Researcher: The binder covers a surface of a bacterial TIGR01777 family protein where helices, strands and loops bring hydrophobic side chains together, with lysines and glutamates alongside.

The target sequence is: MRKIIITGATGLIGTHICEELSNRGDELTIFSRNIDKAKSRLPFANEYVEWNYGKPDEWKNQLNSKDAVIHLAGANLFGKRWTEDYKKKIIESRESSTRNIVNAIAEAKVKPKVFICASGVGYYGDSGDNVLTENSSPGNSFIAEVCKSWEGIASEVEKFGVRSVSIRTAIVLDKKEGALEKMILPFKFFVGGTLSSGKQWFPWIHIQDLVKIYLFALDNNEINGGVNASSPNPVRLKELTDEIGKILRRPSFFKVPAFALKIALGEFADEVLASIKVIPEKLEKHNFNFEFGNLRNALEDLLKGSSTG

The starting minibinder, 64 residues long, is: MKEEWVAKYESLNPEERRKFVGSQLKKWLADGGYAAYFSNPPGDELDEETAAVLELVRLLDADQ

Predicted starting complex, target first:
């Protein structure tokens, strides 16, 4: 039994992590800006703390005598269009919240043993066909700089003897919400297909494997630093969209031209088109076992019911 | 946006509903809905248009 603080707990990943931690008997303290929503979504949690990350005096004492902190909160990186104001919001929310948690950990009399912080495979940026491991250099894109800064801030807890883990998360596939729910919409209207050529590497992970990775990082003291939370079987986007089409019994021939994406999304189109071939080298070296490492099996689990619609 | 679109949907007959949802999806794609392919675990918020399109598709699926 461990006492765990979780930020971002009402989001896609956080909800699934909290459910699994509760099922195995861990005590959950939810940090949320909206306590009523947190109670509704996560009624099984043990404590709920109103969390204004800019007012640490209101919550920082909660860090004392907790065993772990899982920090998932942050502004959505993947809005429709990056304005300069939106980019500033992303930076401020992610850096400020992480900085204030790190400071609270530093001040705690009895510090947590591990700080697990969300990151993303966008850390690497567009890298073509190059195989990316946890030892690969960060990219130079806006997303890469955000991830690099975020991980740098989070890692400062090591100065206080606290293990730091940054989970570089691939595109999470889930049945009910997230990327997959939106990706299937064009298929339902017979216009499914790729973005650009579809030859770009699309890093993916099944939600259940991601949850297992967070628990693995929590449970295993040898896991530290950056961790690629991505399926060991990378695919190109065309492979993904072709499999979706097969499972839904819908066409997968539509191709969105890169110039159309640039018109619609501006600078953000470069991140949408990025090729990121990442493998989970650290997890495999530590004998982590993926349940849904195969794309077809993962998509069948997430998309198939008794019949396809 | 979502509430207005749901009210519009509910006022329509079945053929009109399918056409309405199709047109809103087309508009969503043109507005850059493709970015949703890369929705890593965001905070708690969907943008208003994406949330509205998802609800319309849910309603249409339930009417089958």
């Amino acid at each position: 039994m461990r006492k765990i603080i979780i930020t971002g707990a009402t989001g896609l990943i956080g909800t699934h992590i909290c459910e699994e931690l509760s099922n195995r008997g861990d005590e959950l303290t939810i940090f949320s800006r909206n306590i009523d929503k947190a109670k509704s979504r996560l009624p099984f949690a043990n404590e709920y703390v109103e969390w204004n990350y800019g007012k640490p005096d209101e919550w920082k004492n909660q860090l004392n005598s907790k065993d772990a902190v899982i920090h998932l909160a942050g502004a959505n990186l993947f809005g429709k269009r990056w304005t300069e104001d939106y980019k500033k919001k992303i930076i401020e929310s992610r850096e400020s919240s992480t900085r204030n948690i790190v400071n609270a950990i530093a001040e705690a009399k009895v510090k947590p043993k591990v700080f697990i912080c969300a990151s993303g495979v966008g850390y690497y940026g567009d890298s073509g066909d190059n195989v990316l491991t946890e030892n690969s250099s960060p990219g130079n894109s806006f997303i890469a700089e955000v991830c690099k800064s975020w991980e740098g801030i989070a890692s400062e807890v090591e100065k206080f003897g606290v293990r730091s883990v940054s989970i570089r998360t691939a595109i999470v596939l889930d049945k009910k919400e997230g990327a997959l729910e939106k990706m299937i919409l064009p298929f339902k209207f017979f216009v499914g297909g790729t973005l650009s050529s579809g030859k770009q590497w699309f890093p993916w992970i099944h939600i259940q494997d991601l949850v297992k990775i967070y628990l693995f990082a929590l449970d295993n003291n040898e896991i530290n630093g950056g961790v690629n939370a991505s399926s060991p079987n990378p695919v190109r986007l065309k492979e993904l969209t072709d499999e979706i089409g097969k499972i839904l019994r819908r066409p997968s021939f539509f191709k969105v031209p890169a110039f159309a994406l640039k018109i619609a999304l501006g600078e953000f189109a470069d991140e949408v088109l990025a090729s990121i071939k990442v493998i989970p080298e650290k997890l495999e070296k530590h004998n982590f076992n993926f349940e849904f490492g195969n794309l077809r099996n993962a998509l069948e689990d997430l998309l198939k019911g008794s019949s396809t619609g | 946006m979502k509430e207005e679109w749901v009210a519009k949907y509910e006022s329509l007959n079945p053929e009109e509903r399918r056409k309405f949802v199709g047109s809103q999806l087309k508009k969503w794609l043109a507005d850059g809905g493709y970015a949703a392919y890369f929705s890593n675990p965001p905070g708690d918020e969907l943008d208003e248009e994406t949330a509205a399109v998802l609800e319309l598709v849910r309603l249409l699926d339930a009417d089958q």

How are its variants compared?

Modeller: Every structure here is computed, and each change in binding reflects how a structure prediction model rates the variant's interface, with nothing measured. Each round makes replacements in the working design, the best so far, and is judged against it.

Researcher: What does L25V do in the binder's second helix?

Modeller: The modelled interface improves greatly, and this becomes the working design. Valine touches target Leu185 and Phe189, just as leucine does, but its neighbours gain contacts: binder Lys26, Trp28 and Leu29 now meet target Val191, Pro186 and Phe254, respectively. The shorter side chain may let the helix settle closer to this hydrophobic patch.

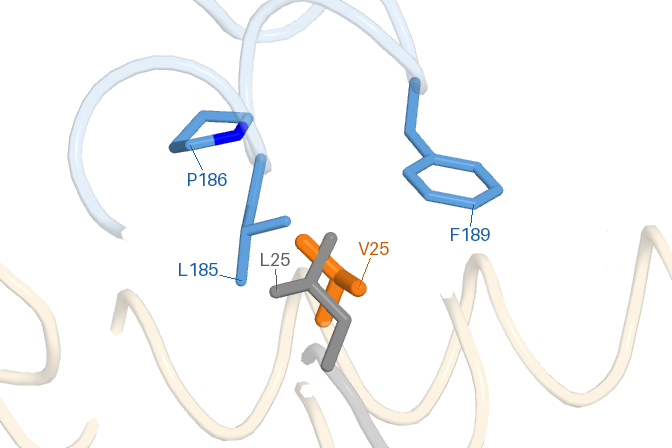
L25V beside target Leu185, Pro186 and Phe189, with the old side chain gray, the new one orange and target residues blue. Dashes in these pictures mark polar contacts in a single prediction; the description keeps to bonds found in a majority of the models.

Researcher: And K26Y together with Y37M?

Modeller: The pair is predicted to be deleterious and is dropped. Tyr26 keeps the contact with target Val191 and adds packing and a hydrogen bond to the backbone at Phe189. Met37 reaches target Met183 and Pro186 as well as Lys182, tyrosine's partner. However, binder Val25, Trp28 and Leu29 lose their respective contacts with target Leu185, Pro186 and Phe254. Those losses may outweigh the gains, though neither replacement can be blamed alone.

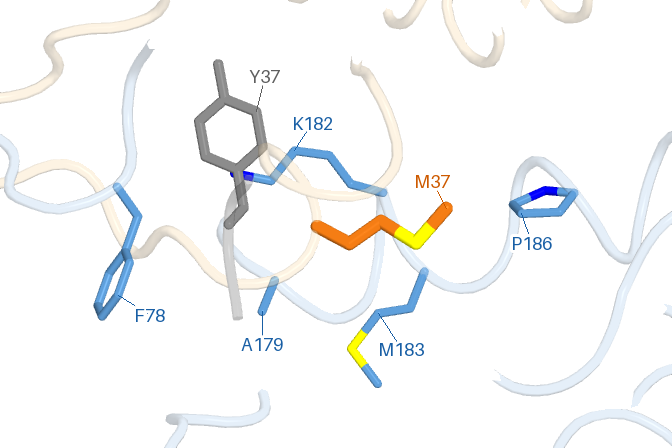
Y37M among target Phe78, Ala179, Lys182, Met183 and Pro186.

Researcher: What about V57L, in the fourth helix?

Modeller: The modelled interface deteriorates sharply, so valine stays. Val57 rests against target Leu185 and Lys188, whereas the leucine variant cannot be placed reliably on the target. Leucine may be too long for the space, but there are no dependable contacts to confirm that.

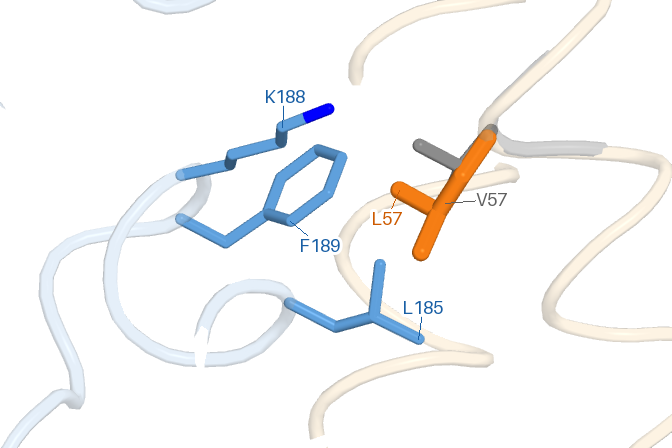
V57L laid onto the earlier design's pose, near target Leu185, Lys188 and Phe189.

Researcher: How do G32I and E49Q fare together?

Modeller: They are predicted to be strongly deleterious, and neither is kept. Gly32, in a loop, grazes target Ala264 and Leu265, while isoleucine finds no lasting partner. Position 49 has none before or after. Binder Trp28 loses target Pro186, and binder Leu29 loses target Phe254 and Val256. The loop may need glycine's flexibility, although this round does not separate the replacements.

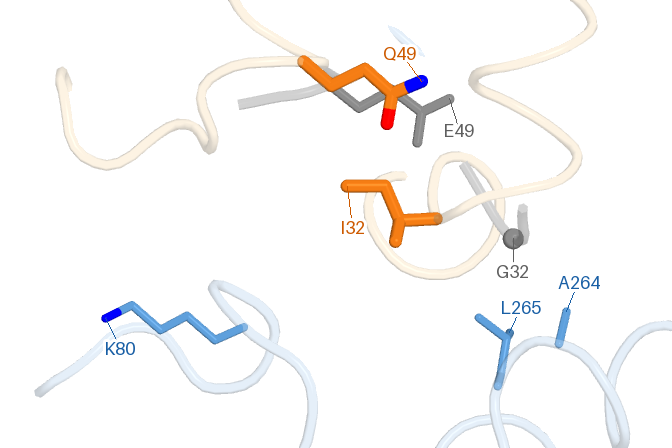
G32I and E49Q, with target Lys80, Ala264 and Leu265.

Researcher: What happens with L54S?

Modeller: The modelled interface deteriorates, and leucine is retained. From the fourth helix, Leu54 lies against target Glu181 and Leu185. Serine only brushes target Lys182, and binder Val25 also parts from target Leu185. A small polar side chain probably leaves this patch poorly covered.

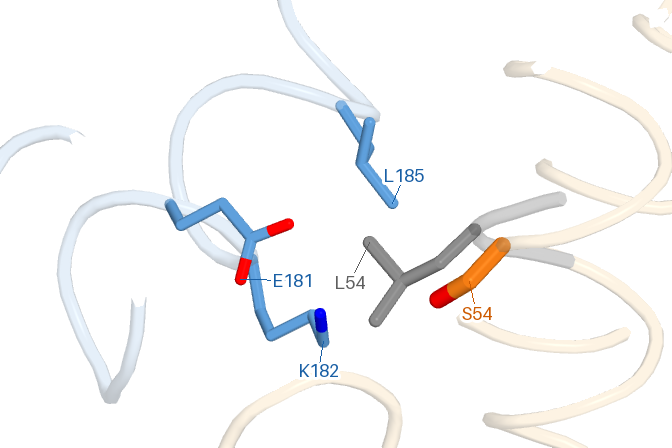
L54S facing target Glu181, Lys182 and Leu185.

Researcher: What comes of Y37W with G43D?

Modeller: This pair is predicted to be beneficial, and both enter the working design. Tyr37, in the third helix, leans on target Lys182, whereas tryptophan reaches target Met183, Leu195, Leu237 and Thr241, a largely hydrophobic pocket that plausibly suits its broader ring. In the loop, Gly43 has no stable partner, and aspartate sits near the like charge of target Glu177. The binder also shifts, giving up the contacts of its Trp28 with target Pro186 and its Leu29 with target Phe254 and Val256. This round alone cannot divide the credit.

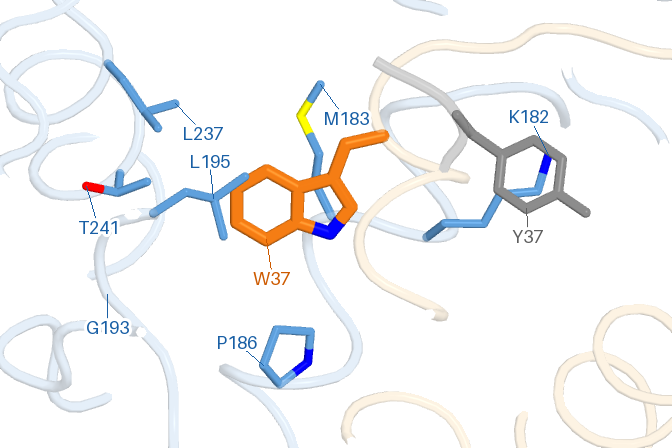
Y37W with target residues including Lys182, Met183, Leu195, Leu237 and Thr241.

Researcher: And V53F, back in the fourth helix?

Modeller: The prediction is deleterious, so Val53 remains. Phenylalanine presses against target Leu185, which valine only skims, but the binder's loop rearranges. Ser39 loses target Phe78, and Asn40 exchanges target Leu12 and Ala179 for hydrogen bonds to the backbone of Ala170 and Val172. Binder Trp37 also gains a bond to the backbone of target Lys182. These mixed changes do not clearly explain the result.

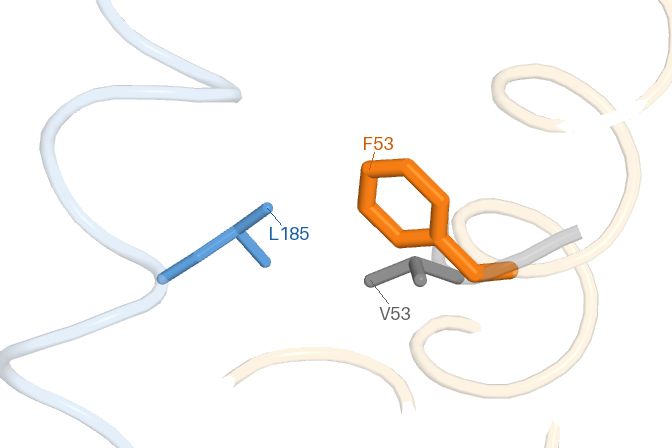
V53F next to target Leu185.

Researcher: What does N40F do within that loop?

Modeller: It is predicted to be neutral and is not adopted. Asn40 touches target Leu12 and Gly178 and hydrogen-bonds to the backbone of Ala179. Phenylalanine instead lies against target Phe78, Ala170 and Ile171, with its own backbone bonding to Asn76. Binder Pro41 moves from target Asn76 to Ile13. The new contacts seem roughly to repay the lost ones.

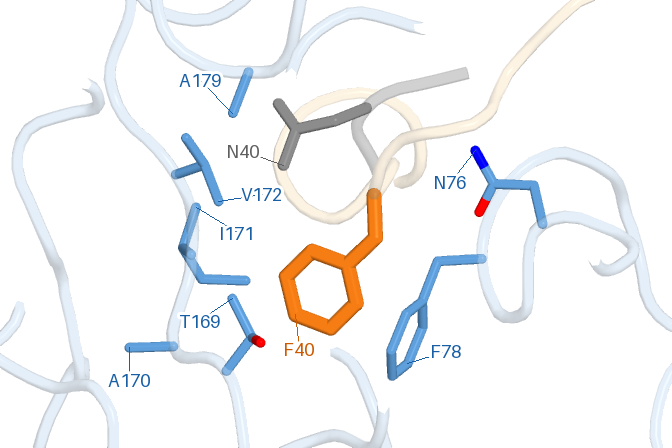
N40F near target Asn76, Phe78, Ala170, Ile171 and Ala179.

Researcher: What if W37Y puts tyrosine back?

Modeller: The modelled interface deteriorates, so tryptophan stays. Tyrosine contacts target Lys182 and Met183 but misses Leu195, Leu237 and Thr241, and binder Asn40 loses its bond to target Ala179. Because both designs carry Asp43, this comparison isolates a predicted advantage for tryptophan, probably from filling the pocket more fully.

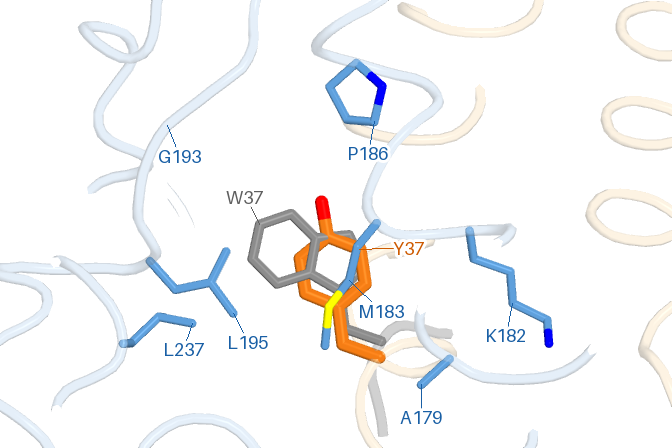
W37Y with target residues including Lys182, Met183, Leu195 and Leu237.

Researcher: And W37M combined with N40S?

Modeller: Together they are predicted to be deleterious, and the working design stands. Methionine, like tyrosine, meets target Lys182 and Met183 without reaching the rest of the pocket. Serine makes only glancing contact around target Leu12 and Ala179, without asparagine's hydrogen bond. A new salt bridge from binder Asp47 to target Lys80 apparently cannot compensate. Either replacement could contribute.

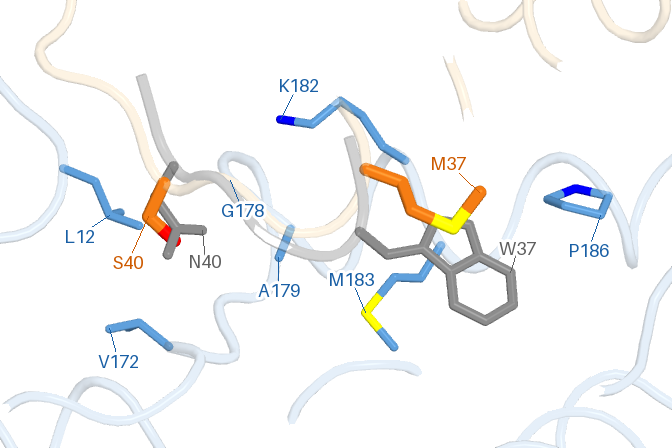
W37M and N40S near target Leu12, Ala179, Lys182 and Met183.

Researcher: How does N40L compare?

Modeller: With leucine the modelled interface deteriorates, so Asn40 is kept. Leucine touches target Val172 and Gly178, but its side chain cannot form a hydrogen bond. Binder Pro41 and Pro42 also lose target Asn76 and Gly11, respectively. Unlike phenylalanine, leucine may offer too little packing in return.

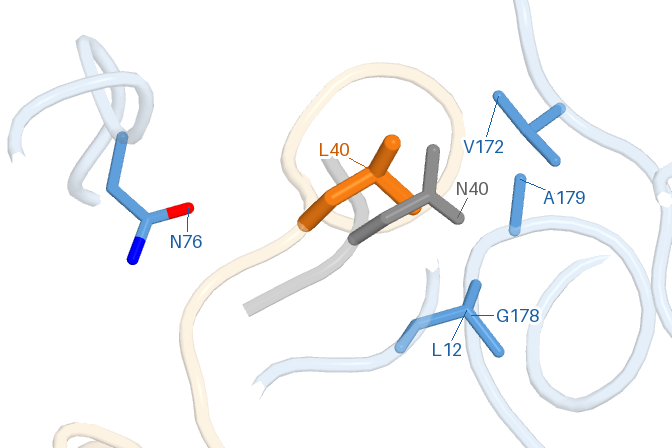
N40L among target Leu12, Asn76, Val172, Gly178 and Ala179.

Researcher: What about G22W, in the second helix?

Modeller: The modelled interface is essentially unchanged, and glycine stays. Gly22 hardly reaches target Phe189, while tryptophan covers both Phe189 and Val191. Meanwhile binder Val25 loses target Leu185, and contacts around binder Ser39 and Asn40 reshuffle. Gains and losses appear to cancel.

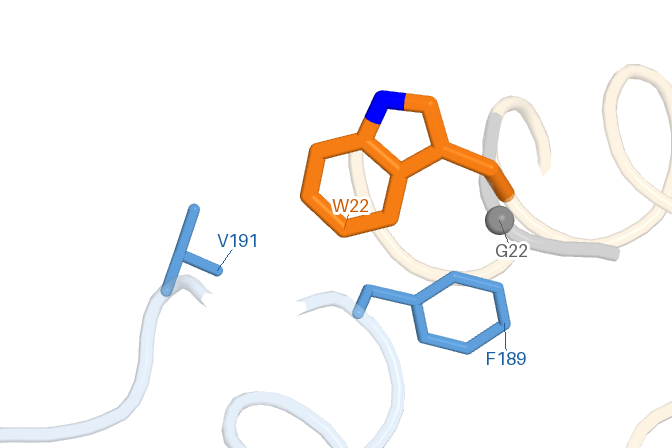
G22W beside target Phe189 and Val191.

Researcher: And A35G, in the third?

Modeller: That is predicted to be neutral and is not carried forward. Alanine's methyl group sits against target Leu265 and Phe268. Glycine keeps only faint contact there, and binder Pro42 loses target Gly11. The methyl group seems to contribute little.

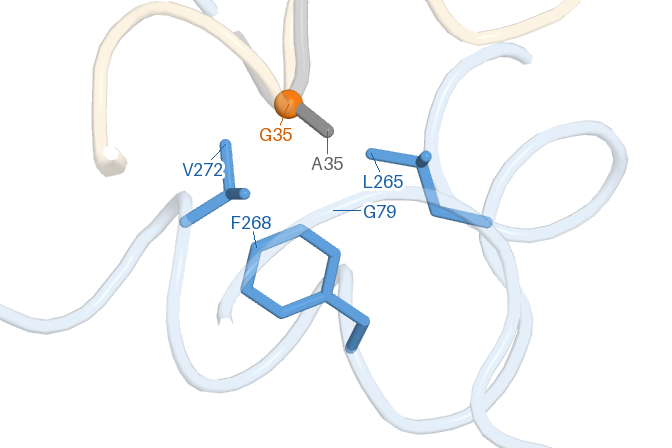
A35G facing target Gly79, Leu265, Phe268 and Val272.

Researcher: What follows from V25L with Q64H?

Modeller: The modelled interface deteriorates, and both are set aside. Position 25 touches target Leu185 and Phe189 either way, while at the binder's end histidine loses glutamine's marginal contact with target Gly309. The contacts explain little. The direction agrees with the first round's preference for valine, though histidine may share responsibility.

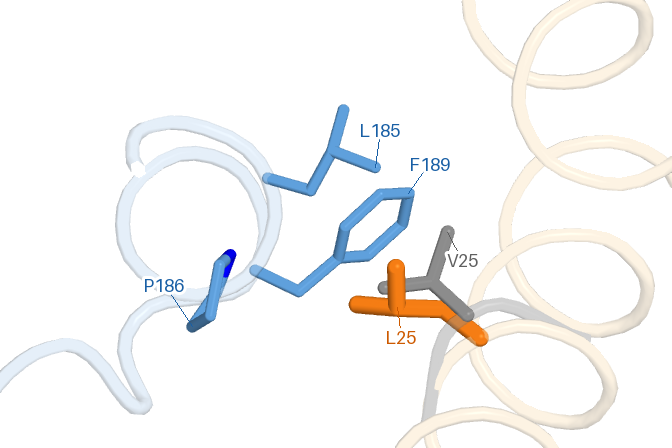
V25L beside target Leu185, Pro186 and Phe189.

Researcher: What does A36D do?

Modeller: It is predicted to be severely deleterious, so alanine remains. Ala36, in the third helix, nestles against target Lys182. Aspartate might seem a match for lysine, yet it holds no consistent target contact. Binder Trp37 also loses target Leu237 and Thr241, and binder Pro41 loses target Asn76. A larger, charged group here probably unseats the neighbouring tryptophan.

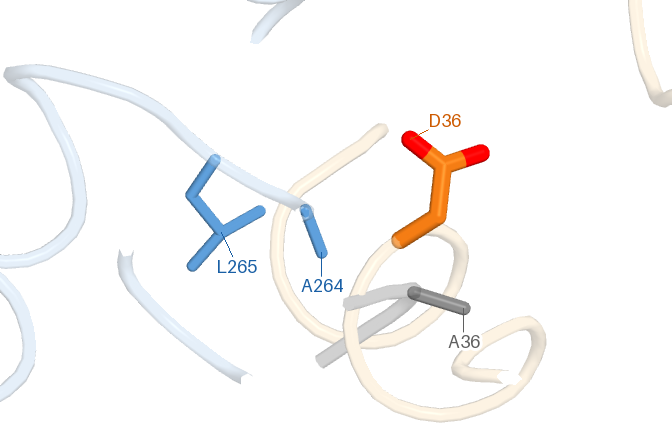
A36D near target Ala264 and Leu265, with the old binder laid onto the new pose.

Researcher: How about P41A, in the loop?

Modeller: The modelled interface improves, and Ala41 joins the working design. Alanine keeps proline's contact with target Asn76, and binder Leu46 now rests against target Lys182. Removing proline's ring may free the backbone enough for the loop to fit better.

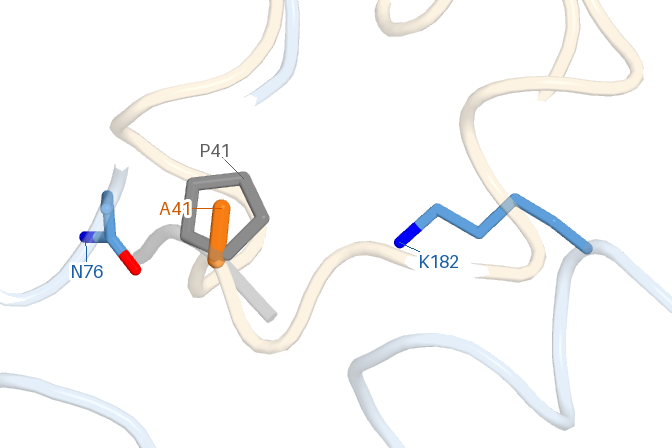
P41A with target Asn76 and Lys182.

Researcher: And G22L with L46R?

Modeller: The modelled interface deteriorates greatly, and neither is kept. Leu22 makes fuller contact with target Phe189 than glycine does, but Arg46 replaces packing against target Lys182 with a nearby positive charge. Binder Val25 loses target Leu185, and binder Trp37 loses target Leu237. Since position 22 tolerates tryptophan, charge repulsion is the likelier cause, though it is not isolated.

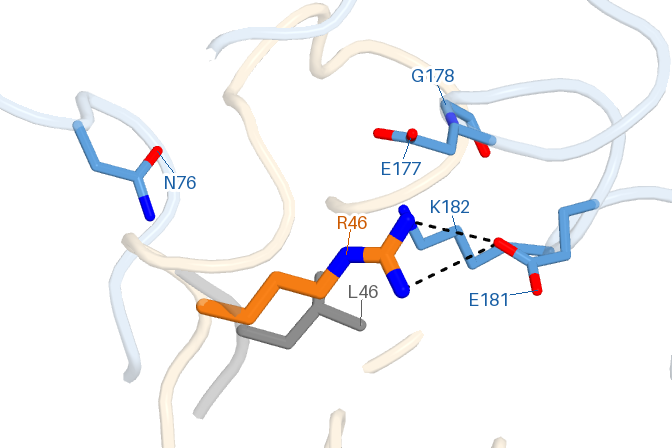
L46R near target Asn76, Glu177, Gly178, Glu181 and Lys182.

Researcher: Which design comes out best overall?

Modeller: The one carrying L25V, Y37W, P41A and G43D. Its interface is confidently predicted and greatly improved over the start.

Its sequence is: MKEEWVAKYESLNPEERRKFVGSQVKKWLADGGYAAWFSNAPDDELDEETAAVLELVRLLDADQ

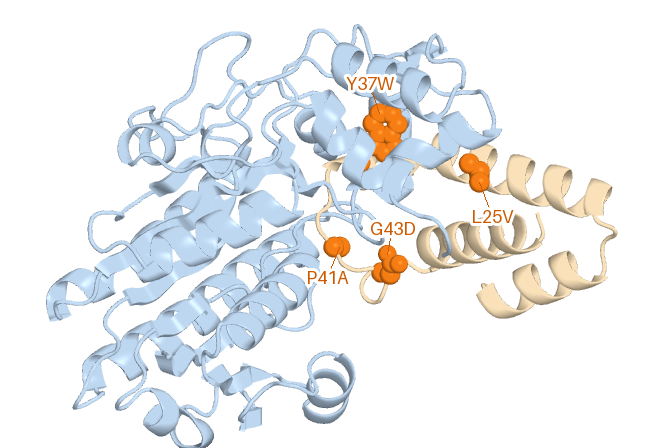
The whole final complex, with the target pale blue, the binder pale orange and side chains that differ from the start as orange spheres.

Researcher: So what does this target want from a binder?

Modeller: The predictions favor closely fitted hydrophobic side chains. On the binder's third helix, Trp37 fills the pocket by target Met183, Leu195, Leu237 and Thr241, flanked by a small Ala36. Binder Tyr34 and Phe38 add aromatic packing, though neither is varied. Around target Leu185 and Phe189, the preference is for compact valines at binder positions 25 and 57 and leucine at 54.

In the binder's loop, they favor Ala41 over proline, an uncharged Leu46 beside target Lys182, and either phenylalanine or asparagine at 40, the latter bonding to the backbone of target Ala170 and Val172 in the final model. Salt bridges join binder Asp43 to target Lys182, binder Asp44 to target Lys37 and Arg41, binder Arg58 to target Glu181, and binder Asp61 to target Lys188, but their individual worth is untested.

The predictions argue against aspartate at binder position 36, serine at 54, leucine at 40 and extra bulk at 25, 53 or 57. Less certainly, because the evidence comes from pairs, they also disfavor arginine at 46 and isoleucine at 32. Added contacts at one position are no assurance of a predicted gain, since they often come at the expense of contacts elsewhere.